# Shaping a nanobody against an Enterobacter kobei cytochrome

The starting design is a 120-residue nanobody that sits against the helices of its target, a cytochrome from Enterobacter kobei.

Starting nanobody: QVQLVETGGGLVQAGGSLRLSCAASGNTDGIIISGWFRQAPGKQRELVAAIFAGDWTFYADSVKGRFTISRDNTKGSVYLQMNSLKPEDTAVYYCAAIQLNDDGTRTRYWGRGTQVTVSS

Target: MNFEEMISALTPHREEVSIKGFKFYARPMTVQEFGEFFYAGKSEKDRNDLMILNCIQNEAGEKVFTDIEQISKLYTTVRSQLAHAVTKASILSDESPDETEKN

Modelled complex:
């Protein structure tokens, strides 16, 4: 087992997505984020934007987007791909992200 | 504990339709996402469609406009209506669900899968 295999086995799964040569990494939504993003009455666009804002990272694990206006400027197909990655990551994760966000 | 069972797969000609069902049994309180994945031979399992609490839905681009995910809350069942089927839709289709537990953790469940074969 090499170091990359060890880290993959011991850290939460992230979904890698490549869009026009740019790489993005989607972490799973936390338990709190599920509750906050999926209230009745939020539009599909608003839910997708919240998932992208909070869960899309660069390779180093830093958030790529810092406000909703940045996401609003993206092509609809790009937003769809990013939200897809967050959704997939959230279903495939074996562990709650809340445990990885504790002090 | 939740158990998921898929039904409705089979052989169909291109352009045809199938409806997959995912029956959930056991304690289904707290399920927040249900979804369908598929896996073709030699490929990784891919997300096809998901339905969230509050009936928000999500679709892969490859199936958008052809597939519809839905839920019957009285039966506790999730459905995938697949129209305009293409040979590239051939795969084993798996139902999945995410349940929030009382302690704030979550558990993922998989069904055993159902084969969908689309002949040209």

All structures and outcomes here are computed predictions; none comes from an experiment. Numbering runs sequentially along each chain, without an antibody scheme.

The binder's CDR1 loop rests on target F34 and I91, CDR2 covers a patch including F38 and H84, and CDR3 reaches V31 and I91 through D94. Its framework residues F37, L47 and W110 lie along the target helix containing H84 and L92. Each round starts from the current lead, the best design so far, and replacements carry forward only when the variant ranks better.

## Round 1: W56F and R106E

Q: Binder W56 lies against target F38, E44, R47, N48 and M51, while binder R106 hydrogen-bonds to the target's M29 backbone. What follows from W to F at position 56 and R to E at position 106?

A: The variant ranks worse, with no reliable placement on the target. The smaller ring may fill tryptophan's site poorly, though neither replacement is tested alone.

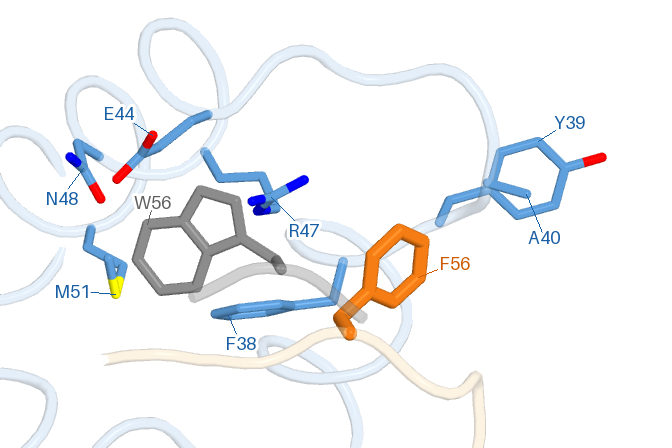
W56F near target F38, R47 and M51, with the old side chain gray, the new one orange and target residues blue. Throughout, dashed lines are the polar contacts of just the one model drawn; the description keeps to bonds found in a majority of the models.

## Round 2: F58D and R106E

Q: Binder F58 rests on target A83 and H84, and binder R106 bonds to target M29. How does F to D at position 58 fare with R to E at position 106?

A: This pair ranks far better and becomes the current lead. D58 hydrogen-bonds to target H84, and E106 leans on target V31. The nanobody shifts: its D61 trades target S80 for Q81, and its R108 leaves target L92 for the S90 backbone. A polar partner plausibly suits the histidine, but the credit cannot be divided.

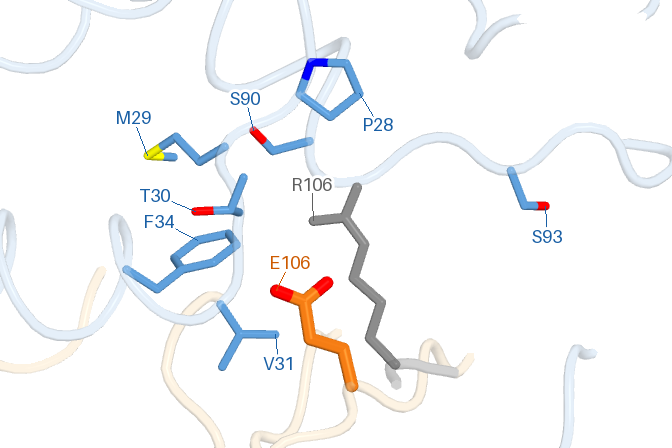
R106E beside target M29, V31 and F34.

## Round 3: F52R and T107Y

Q: Binder F52 contacts target F38 and T87, while binder T107 has no lasting partner. What about F to R at position 52 with T to Y at position 107?

A: The result ranks far worse, and its position becomes uncertain. A long, charged arginine may fit badly where a nonpolar ring meets the target.

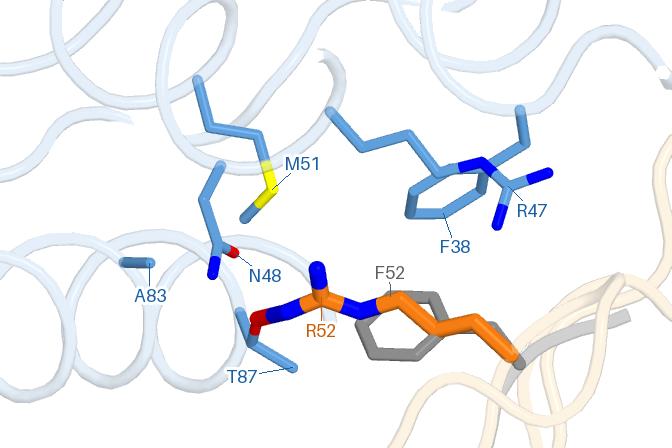
F52R among target F38, R47 and T87.

## Round 4: D58N

Q: Binder D58 touches and hydrogen-bonds to target H84. What does D to N at position 58 do?

A: The ranking is about the same. N58 keeps those contacts and adds a hydrogen bond to target T87. Asparagine is similar in size but neutral, so the negative charge appears dispensable.

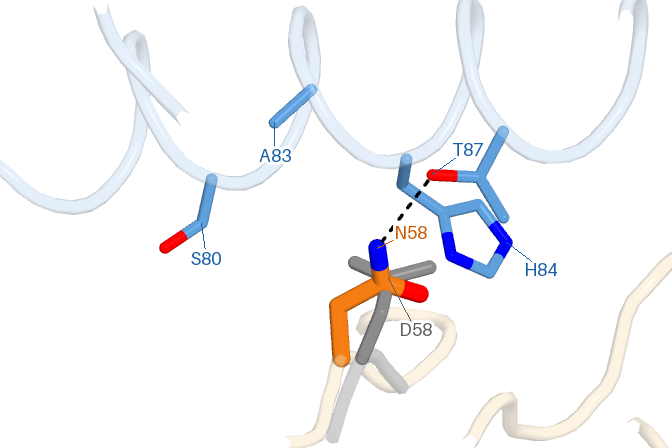
D58N beside target H84 and T87.

## Round 5: T107Y

Q: Binder T107 makes no consistent target contact. How does T to Y at position 107 fare alone?

A: It ranks roughly level with the current lead. Tyrosine finds no stable partner either, which points to the arginine as the likely problem in round 3.

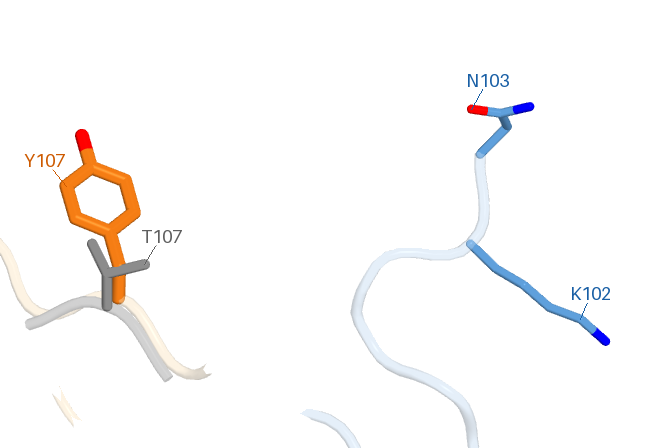
T107Y with target K102 and N103.

## Round 6: D58F and R108I

Q: Binder D58 hydrogen-bonds to target H84, and binder R108 to the target backbone at S90 and I91. What follows from D to F at position 58 and R to I at position 108?

A: Together they rank far worse, leaving no dependable pose. Neither new side chain can form those hydrogen bonds, so either loss could be responsible.

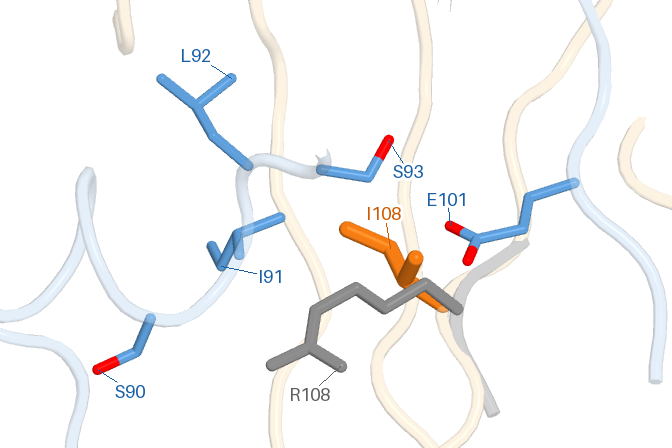
R108I near target S90, I91 and S93, with the variant overlaid on the earlier design's pose.

## Round 7: D58E

Q: With binder D58 still bonded to target H84, what happens with D to E at position 58?

A: The design ranks far worse and cannot be placed with confidence. Glutamate keeps the charge but adds a carbon. Since asparagine is tolerated, the site seems to want a short polar side chain.

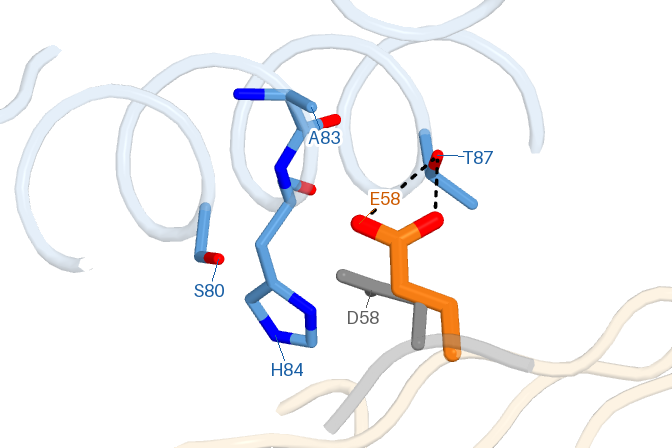
D58E near target A83, H84 and T87.

## Round 8: I98T

Q: Binder I98 presses against target I91. How does I to T at position 98 fare?

A: It ranks worse. T98 hydrogen-bonds to the target's I91 backbone, but binder R108 loses its own bond there, and binder D61 loses its bond to target Q81. The new bond probably cannot repay these losses and the reduced nonpolar packing.

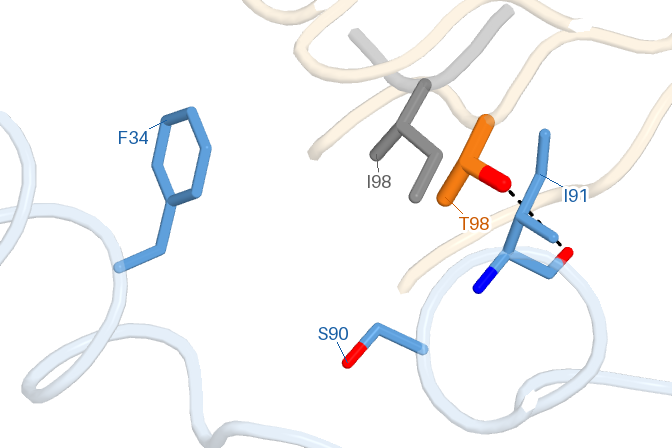
I98T beside target F34, S90 and I91.

## Round 9: Y109F

Q: Binder Y109 has no regular contact with the target. What does Y to F at position 109 do?

A: The ranking hardly moves. F109 only grazes target E101, and the missing hydroxyl seems unimportant.

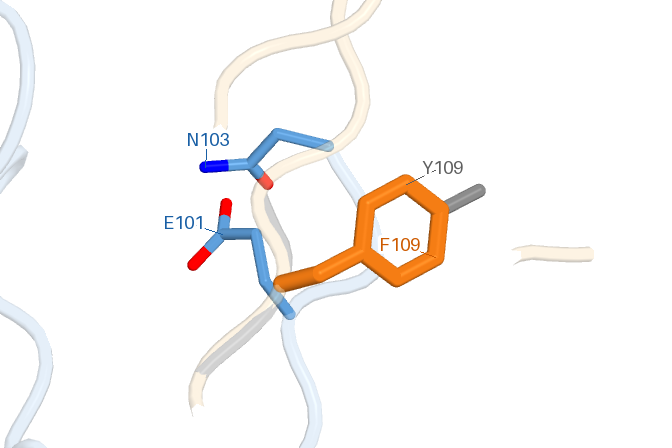
Y109F with target E101 and N103.

## Round 10: R108K and Y109H

Q: Binder R108 bonds to the target's S90 and I91 backbone, while binder Y109 lacks a steady partner. What about R to K at position 108 with Y to H at position 109?

A: The pair ranks about even with the current lead. K108 hydrogen-bonds to target S90 and S93 and rests on I91; binder H109 stays unengaged. Binder I98 gains target F34 and S90, while binder L100 leaves target V31. Lysine apparently serves as another long, positive hydrogen-bond donor.

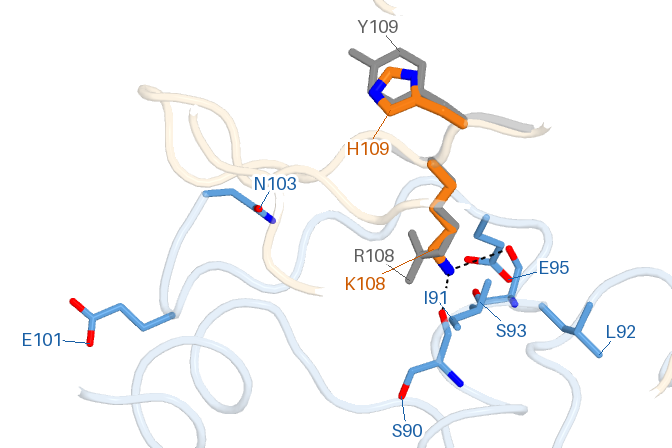
R108K and Y109H near target S90, I91, S93 and E101.

## Round 11: I32F and I98W

Q: Binder I32 and I98 touch target F34 and I91, respectively. What follows from I to F at position 32 and I to W at position 98?

A: This variant ranks far worse, and no trustworthy arrangement emerges. Either bulky ring, or both, may crowd the interface.

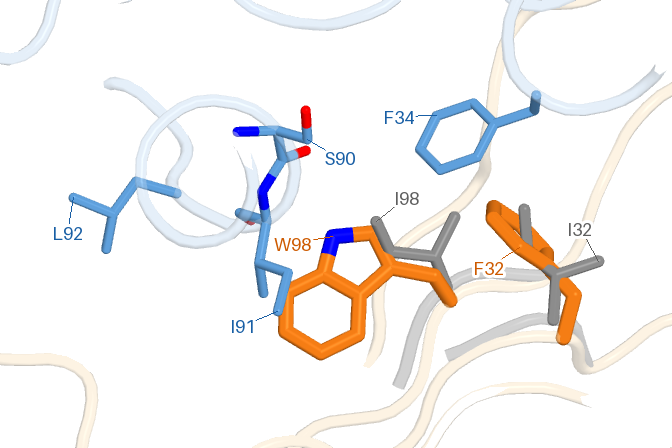
I32F and I98W near target F34 and I91, with the variant overlaid on the earlier design's pose.

## Round 12: L100S

Q: Binder L100 leans on target V31. How does L to S at position 100 fare?

A: The ranking is essentially unchanged. The small serine merely brushes target V31, suggesting that leucine's contact contributes little.

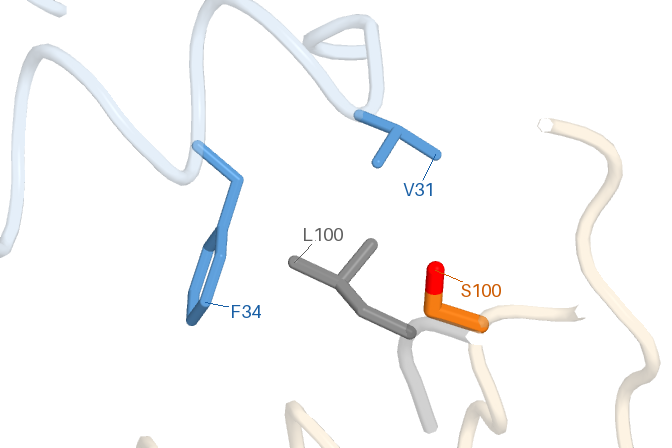
L100S beside target V31 and F34.

## Round 13: I32R and F52H

Q: Binder I32 contacts target F34, and binder F52 contacts target F38 and T87. What about I to R at position 32 with F to H at position 52?

A: The combination ranks better and becomes the current lead. R32 still meets target F34, and H52 keeps target F38 but not T87; binder L100 loses target V31. Both replacements may preserve packing while offering polar groups to water, but the contacts do not clearly explain the gain.

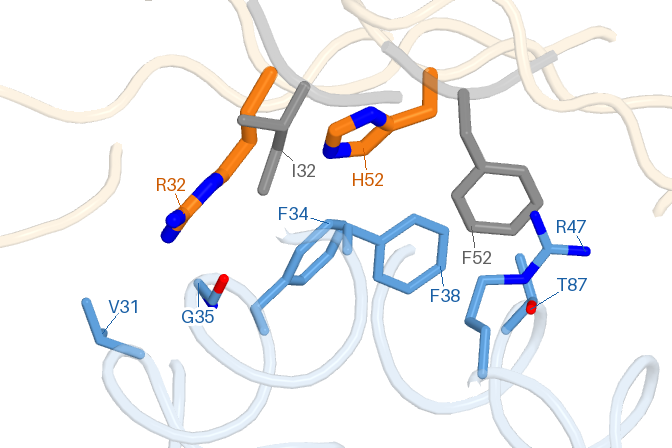
I32R and F52H near target F34, F38 and T87.

## Round 14: Y59N

Q: Binder Y59 only skims target H84. What does Y to N at position 59 do?

A: It ranks worse. N59 makes the same faint contact, so the interface offers no explanation. The ring may help support the nanobody's own structure.

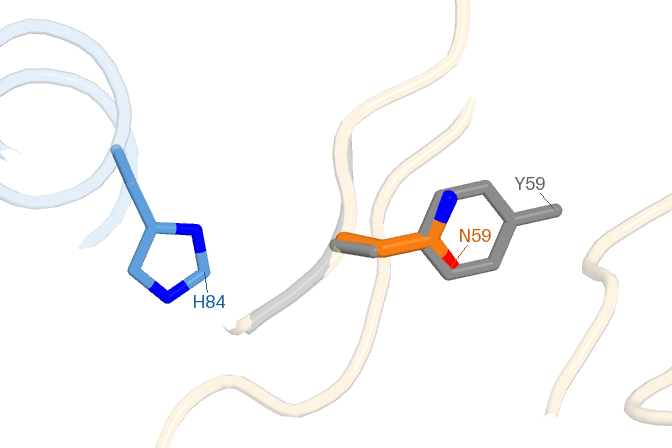
Y59N beside target H84.

## Round 15: T57S

Q: Binder T57 lightly touches target E44 and R47. How does T to S at position 57 fare?

A: Serine ranks far worse. It grazes only target E44. Binder D58 gains a bond to target T87 and binder I98 reaches target F34, while binder R108 loses its bond to the target's S93 backbone. These changes hardly explain so large a drop; perhaps the smaller residue loosens CDR2.

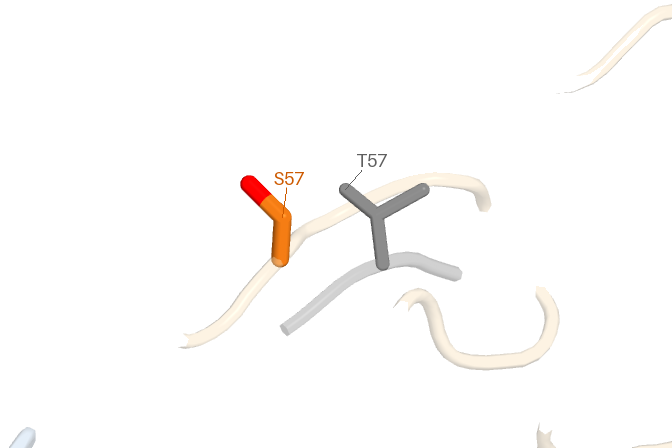
T57S, with no target residue close enough to draw.

## Round 16: T57Y

Q: Binder T57 again lightly touches target E44 and R47. How does T to Y at position 57 fare?

A: Tyrosine ranks better, making this the current lead. Its backbone hydrogen-bonds to target E44. Binder R32 and W56 gain hydrogen bonds to the target's V31 backbone and N48, respectively, and binder D55 forms a salt bridge with target R47. The larger side chain may act indirectly, by settling CDR2 against the target.

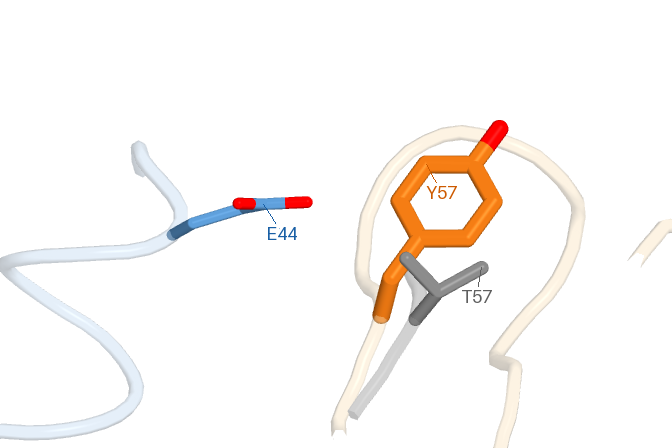
T57Y beside target E44.

## What this target wants

The best design overall comes from round 16 and ranks far better than the start, with a confidently predicted interface. It carries I32R, F52H, T57Y, F58D and R106E.

Final nanobody: QVQLVETGGGLVQAGGSLRLSCAASGNTDGIRISGWFRQAPGKQRELVAAIHAGDWYDYADSVKGRFTISRDNTKGSVYLQMNSLKPEDTAVYYCAAIQLNDDGTETRYWGRGTQVTVSS

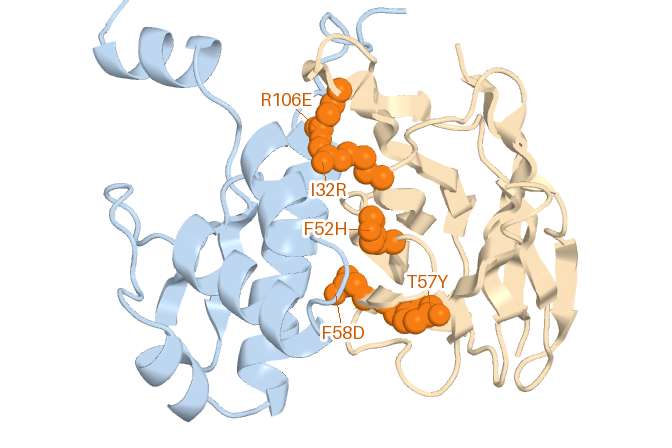
The final complex, with the target pale blue, the binder pale orange and side chains that differ from the start as orange spheres.

The predictions favor a nonpolar core with polar contacts around it. Binder I33, F37, L47, I98 and W110 cover target F34 and the helix from H84 to L92, while binder W56 spans the patch around target F38 and M51. Of these binder positions, only 56 and 98 are tested, and the original residues remain preferred.

Around that core, the favored binder has a short polar residue, D or N, at 58, facing target H84, and a long positive donor, R or K, at 108, facing the target backbone near S90. Tyrosine suits 57 and 59. R32 with H52, and E106 with D58, are supported only as pairs. Positions 100, 107 and 109 tolerate the replacements tried.

For predicted binding, avoid glutamate at 58, serine at 57, asparagine at 59, threonine at 98 and probably arginine at 52. Paired replacements also cast doubt on phenylalanine at 32, 56 or 58, tryptophan at 98 and isoleucine at 108.